Scientist: The target is an HTH Mu-type domain-containing protein from Pseudomonadota, possibly just one domain of it: MPAPVREALAQRELTAAYESRPDYQRNDYLGWIAAAKLEVTRAKRLAQMLDELARGDVYMNMIWRRRVPVR

The starting binder is a nanobody: QLQLVESGGGLVQAGGSLRLSCTASGSYHRIGWFRQGPGKEREFVAVIAASDGSTYYVDSVKGRFTISRDNAKNTLYLQMNSLKSEDTAVYYCAAVVREPDVTWYWGKGTRVTVSS

Predicted starting complex, target first:
Amino acid sequence: MPAPVREALAQRELTAAYESRPDYQRNDYLGWIAAAKLEVTRAKRLAQMLDELARGDVYMNMIWRRRVPVR
Amino acid sequence: QLQLVESGGGLVQAGGSLRLSCTASGSYHRIGWFRQGPGKEREFVAVIAASDGSTYYVDSVKGRFTISRDNAKNTLYLQMNSLKSEDTAVYYCAAVVREPDVTWYWGKGTRVTVSS
Repeated sequence: MPAPVREALAQRELTAAYESRPDYQRNDYLGWIAAAKLEVTRAKRLAQMLDELARGDVYMNMIWRRRVPVR
Repeated sequence: QLQLVESGGGLVQAGGSLRLSCTASGSYHRIGWFRQGPGKEREFVAVIAASDGSTYYVDSVKGRFTISRDNAKNTLYLQMNSLKSEDTAVYYCAAVVREPDVTWYWGKGTRVTVSS
């Protein structure tokens, strides 16, 4: 994992959320962020991963599991 | 524009089997199956990566459904065994392209009805 990605996860307290994702999602996010040719694109992709991790049920613009309300 | 065409849906008795097919018109990063049951939201079923063939399944279908590909035909399969009434849904093929932006392409769906 690149240091900037690891640091961003820690700053947002999303490390556990990231580690809870299936292997294919973790690999897809890292590969997608790393494939960006421009820093502005890489920053956008990182921000999208963090927002989707915070929401919990989204992967690459898609709802991948059902959110079950506790109440 | 990536085109996805599903086939293989139908009526089947509980405990039975069906195989769904999805033919893609082009390249993708990851392709899979989603379903929407009556009065329910569309939900994830299974995905496979184009790059290494790695798979992932929702817990409710693990051990019963198998996703696979025929690269020569650019065709995705879903083998559904031990079908249950809760598997009744329209099944959609969907694929993601990640460049330049993340875009999902969806088929029109194929109906699966599991009767008791």

Where do they meet?

Colleague: The site spans target helix residues, including Y24, D28, W32 and R45, and loop residues such as P22 and Y59 through M62. Numbering is sequential along each chain, with no antibody scheme. All structures and binding changes here are computed, not measured in the lab.

Scientist: Binder Y56 rests against target P22 and Y24. Does Y56R compromise binding?

Colleague: Yes, it is predicted to, so the start remains the working design. The mutant has no reliable pose, but a flexible, charged side chain may be a poor substitute for a ring against those two target rings.

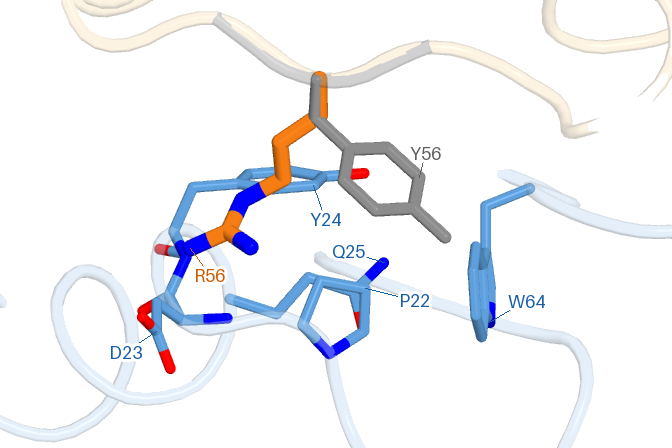
Y56R is laid onto the earlier pose near target P22 and Y24, with the old side chain gray, the new one orange and target residues blue. Throughout, dashed lines are the polar contacts of just the one model drawn; the text goes by what most predictions agree on, which may be fewer bonds.

Scientist: Binder V96 has no consistent target contact. Does V96L make a better binder?

Colleague: The prediction says it does, and we keep it. Leucine meets target M60, so its extra length probably closes a hydrophobic gap.

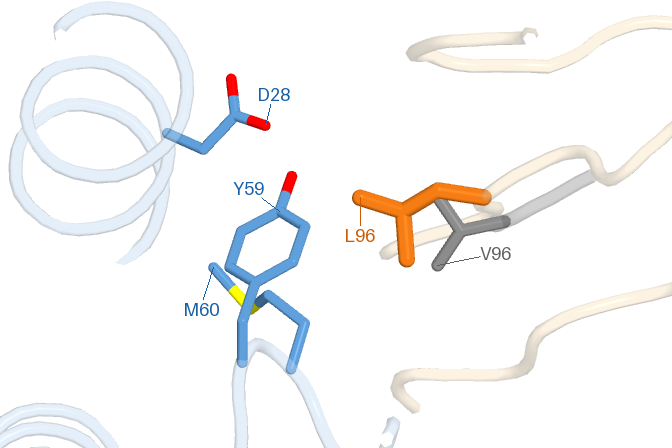
V96L is shown with target D28, Y59 and M60.

Scientist: Binder R98 lies against target W32 and hydrogen-bonds to the backbone of target D28. Does R98Q hold on more tightly?

Colleague: Seemingly yes, as modelled, and it joins the working design. Glutamine keeps the packing on target W32 but loses that hydrogen bond, so the contacts don't explain the gain.

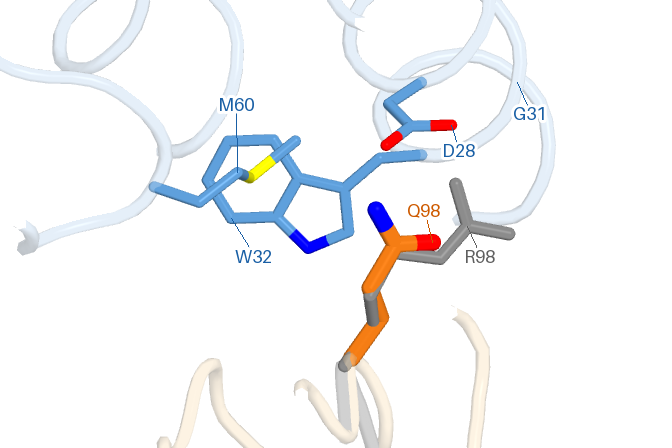
R98Q is shown with target D28 and W32.

Scientist: Back to binder Y56, on target P22 and Y24. Does Y56W compromise binding?

Colleague: No, it's a predicted improvement, and it stays. Tryptophan meets the same partners, perhaps covering them better with its broader ring system. Binder E41 also gains contact with target R66, and binder F44 with target Y59 and M62.

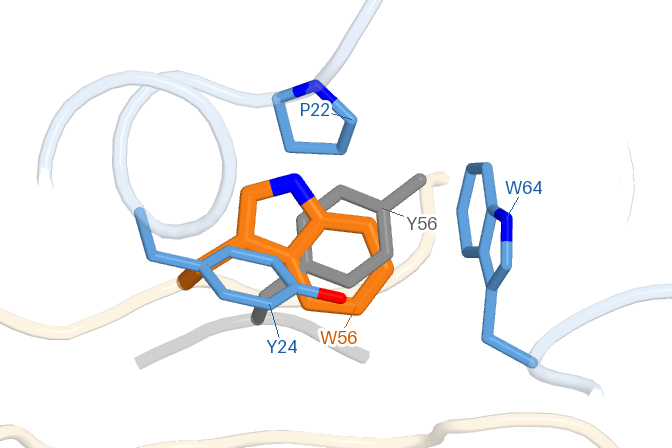
Y56W is shown with target P22 and Y24.

Scientist: Binder V102 nestles among target W32, M60 and N61, and its backbone hydrogen-bonds to that asparagine. Does V102K make a better binder?

Colleague: No, a far worse one by prediction, so valine stays. No dependable pose emerges; I suspect a long, charged side chain fits badly in this largely hydrophobic spot.

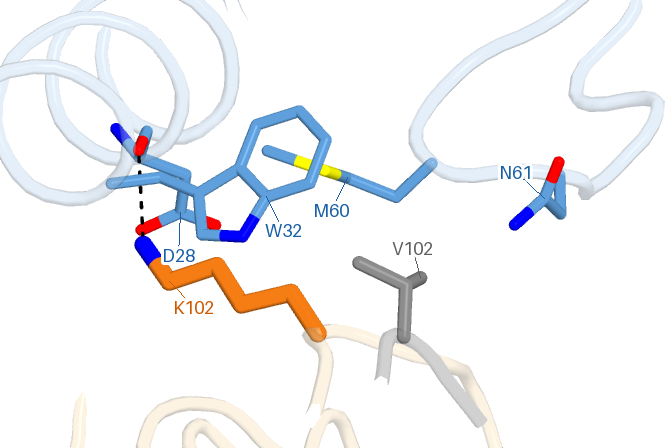
V102K is shown with target W32, M60 and N61.

Scientist: Binder E99 forms a salt bridge with target R45. Does E99R hold on more tightly?

Colleague: Seemingly not; its modelled grip loosens. Arginine finds no lasting partner, although binder F44 picks up target Y24. Replacing an attractive charge pair with two positive charges is the likely cost.

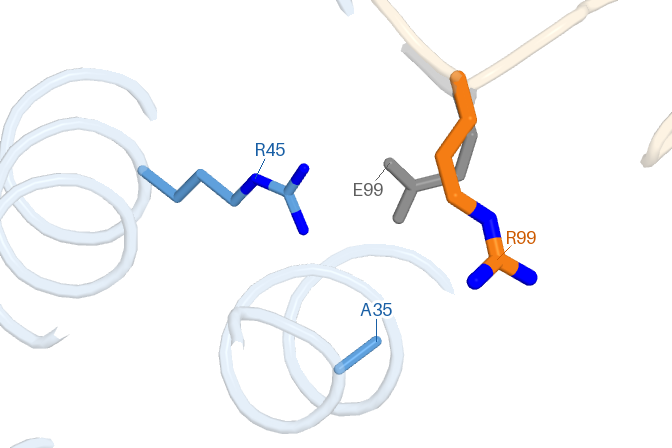
E99R is shown with target A35 and R45.

Scientist: Does V102F, replacing the valine against target W32, M60 and N61, compromise binding?

Colleague: Yes, severely in the prediction. The pose is too uncertain to read contacts from. Phenylalanine is hydrophobic, so its bulk may be the trouble.

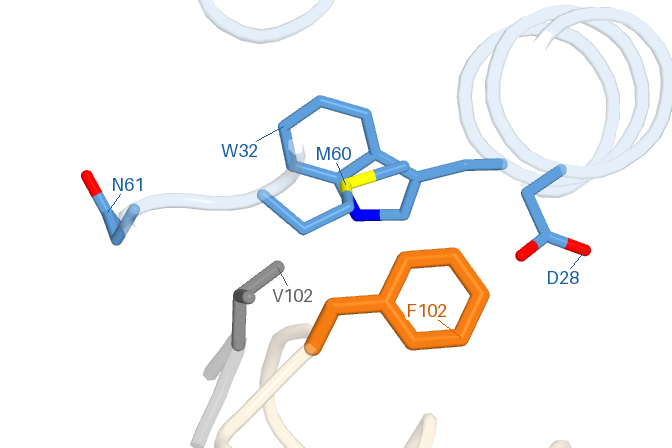
V102F is shown with target W32, M60 and N61.

Scientist: E99D shortens the binder's acid that pairs with target R45. Is that a better binder?

Colleague: No, it's predicted to be worse, so glutamate stays. The salt bridge survives, and binder Q98 adds a backbone hydrogen bond to target W32. Those contacts don't account for the drop, though glutamate's reach may allow a more relaxed pairing.

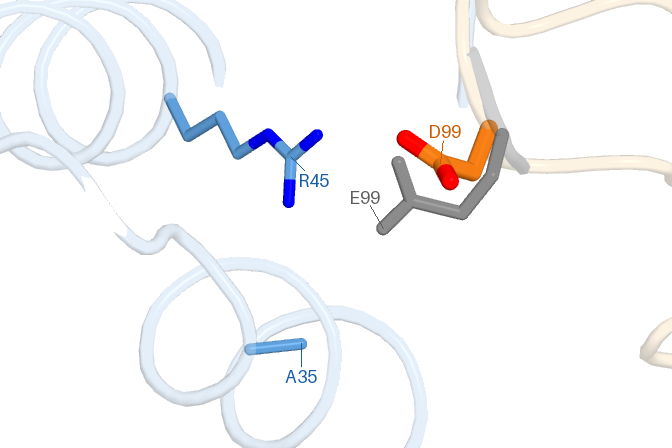
E99D is shown with target A35 and R45.

Scientist: Binder W104 lies against target Y59 and M62 and hydrogen-bonds to the backbone of target M60. Does W104G grip more tightly?

Colleague: Seemingly not; the computed grip loosens drastically. There is no trustworthy pose, but glycine can supply neither the ring surface nor its hydrogen bond donor, which presumably leaves that target loop unanchored.

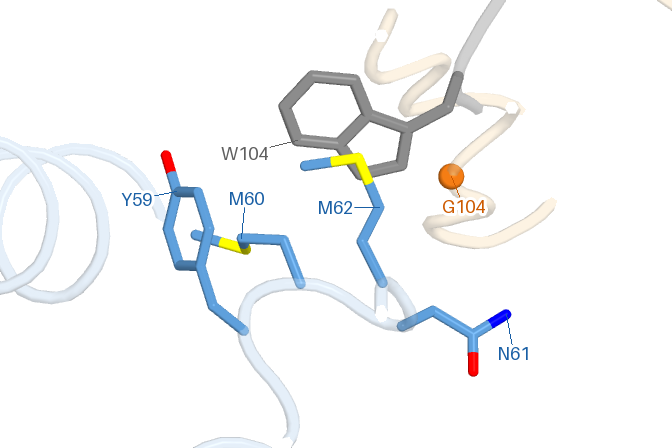
W104G is shown with target Y59, M60 and M62.

Scientist: Binder R30 touches target Y24 and forms a salt bridge with target D28. Does R30Y compromise binding?

Colleague: Yes, predicted binding weakens. Tyrosine hydrogen-bonds to target N27 and touches D28, without a salt bridge. Binder H29 loses its hydrogen bond to target D28 while binder Q98 gains one, and binder F44 trades target Y59 and M62 for Y24. The new contacts apparently can't replace what arginine provides.

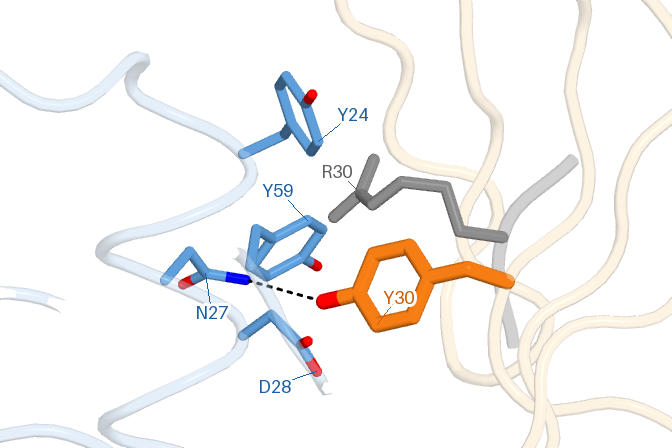
R30Y is shown with target Y24, N27 and D28.

Scientist: Binder W56 covers target P22 and Y24. Does W56I make a better binder?

Colleague: No, a far worse one, as computed. Isoleucine touches target Y24 and N27 but leaves P22, and the binder E41 and F44 contacts that came with tryptophan disappear. Together with Y56R, this suggests the position needs a broad aromatic face.

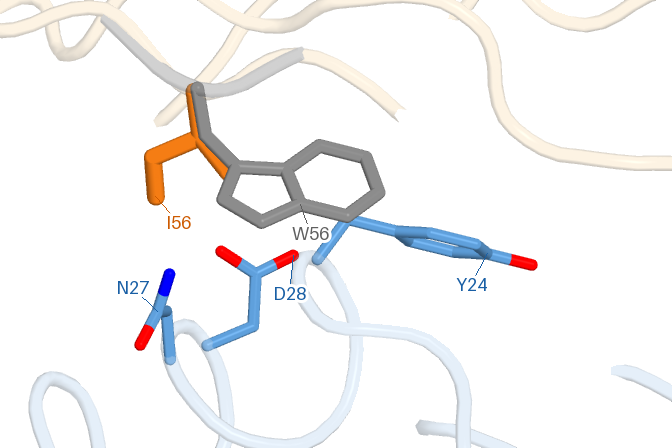
W56I is shown with target Y24 and N27, with the old binder laid onto the new pose.

Scientist: Binder V47 also touches target Y24. Does V47L hold on more tightly?

Colleague: Seemingly not; its predicted hold weakens. Leucine still meets target Y24, but binder R30 loses that contact, and binder F44 leaves target Y59 and M62. The larger side chain may crowd its neighbours.

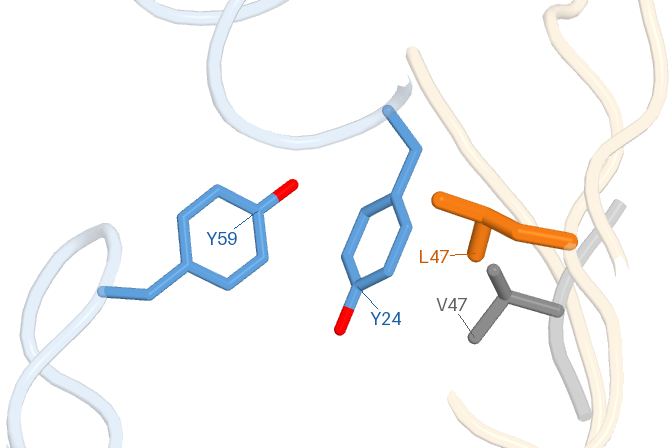
V47L is shown with target Y24 and Y59.

Scientist: V102M puts a flexible side chain where valine meets target W32, M60 and N61. Does it compromise binding?

Colleague: Yes, the predicted loss is large. Methionine touches all three, but the backbone hydrogen bond to target N61 is gone. Compact valine probably lets the backbone sit in a way that longer side chains disturb.

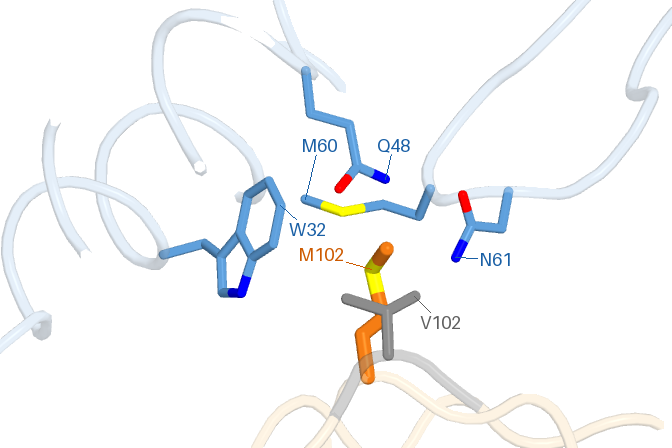
V102M is shown with target W32, M60 and N61.

Scientist: Does V47T, changing the valine beside target Y24, make a better binder?

Colleague: Yes, by prediction, and it enters the working design. Threonine still touches target Y24, and binder F44 now does too, leaving target Y59 and M62. Binder H29 loses its hydrogen bond to target D28. A valine-sized but more polar residue may suit this spot, though such mixed changes don't settle why.

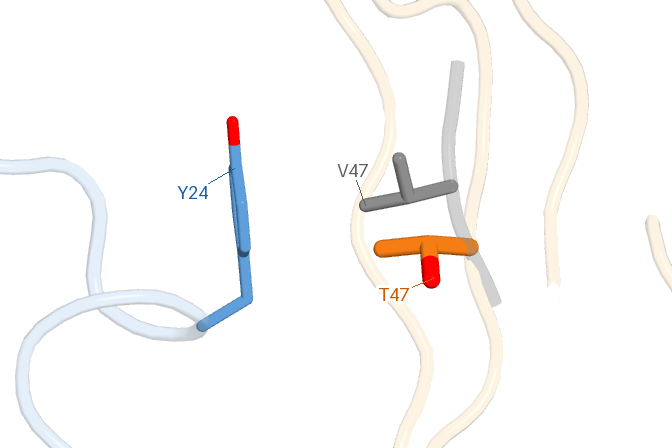
V47T is shown with target Y24.

Scientist: With T47 in place, binder V102 still meets target W32, M60 and N61. Does V102F hold on more tightly in this background?

Colleague: Seemingly not; its modelled grip is far looser. The ring reaches all three partners but, like methionine, gives up the backbone hydrogen bond to target N61. That again points to a size limit.

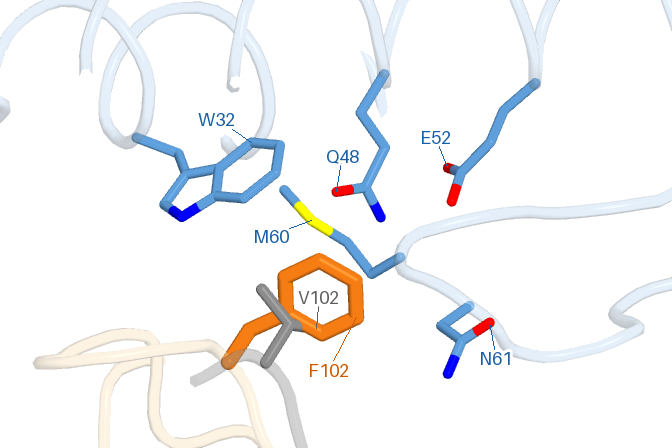
V102F is shown with target W32, Q48, E52, M60 and N61.

Scientist: W104A trims the binder's tryptophan on target Y59, M60 and M62. Does that compromise binding?

Colleague: Yes, expected binding falls sharply. Alanine retains only target M62, and binder V102 stops packing against target N61. Binder R30 and L96 gain contacts with target Y59, and binder F44 with target W64, but these apparently can't make up for the ring and its hydrogen bond.

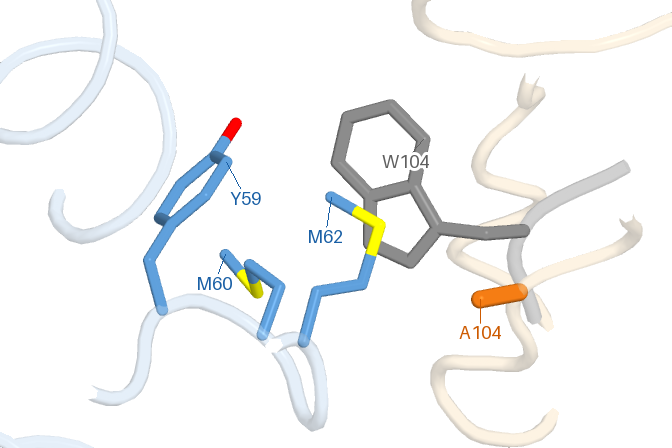
W104A is shown with target Y59, M60 and M62.

Scientist: Binder R30 now lies against target Y24 and D28, with a salt bridge to the latter. Does R30K make a better binder?

Colleague: No, the prediction is far worse. Lysine keeps the salt bridge and the target Y24 contact but no longer packs against D28, and binder T47 loses target Y24. Charge alone seems insufficient; arginine's flat guanidinium group may matter too.

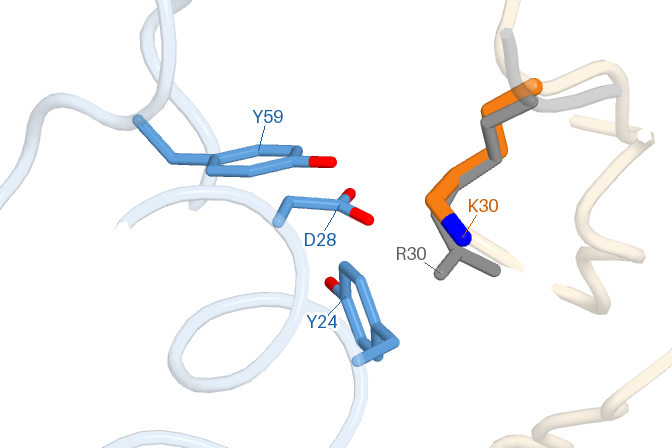
R30K is shown with target Y24, D28 and Y59.

Scientist: Does R30M, replacing that same arginine on target Y24 and D28, hold on more tightly?

Colleague: Seemingly not; the computed grip loosens greatly. Methionine touches target D28 but loses both the salt bridge and target Y24, suggesting that length without arginine's charged tip isn't enough.

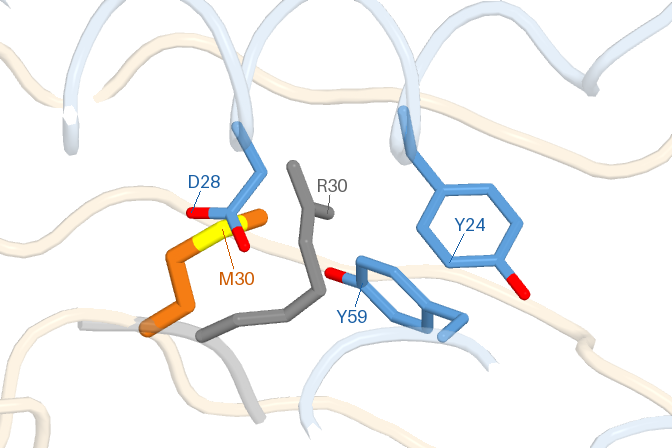
R30M is shown with target Y24, D28 and Y59.

Scientist: Which design comes out best overall?

Colleague: The one carrying V47T/Y56W/V96L/R98Q. It is predicted to bind far better than the start, with a confidently modelled interface: QLQLVESGGGLVQAGGSLRLSCTASGSYHRIGWFRQGPGKEREFVATIAASDGSTWYVDSVKGRFTISRDNAKNTLYLQMNSLKSEDTAVYYCAALVQEPDVTWYWGKGTRVTVSS

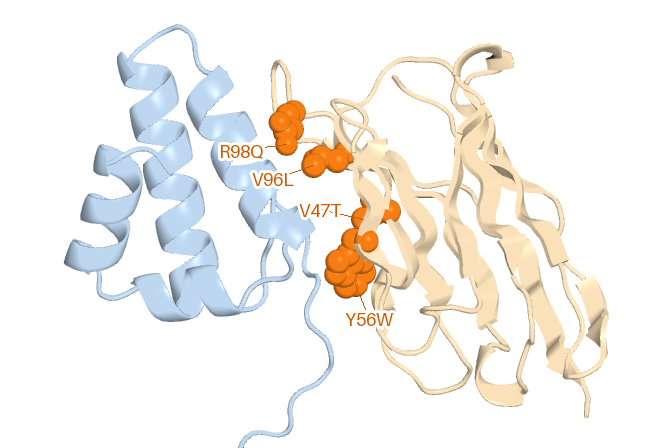
The final complex is shown with the target pale blue, the binder pale orange and the side chains that differ from the start as orange spheres.

Scientist: So what does this target want from a binder?

Colleague: The predictions favor an interface carried by four binder residues: R30 pairing with target D28 beside Y24, a broad aromatic W56 over target P22 and Y24, compact V102 against target W32, M60 and N61, and W104 along the target loop from Y59 to M62. Around them, they favor glutamate at binder position 99 for target R45, leucine at 96 to reach target M60, glutamine at 98 on target W32, and small, polar threonine at 47 beside target Y24.

They argue against enlarging binder positions 102 or 47, removing the rings at 56 or 104, and reversing the charge at 99. Even R30K and E99D, which keep their salt bridges, lose predicted binding, so the favored side chains appear to match this target in shape and reach as well as charge.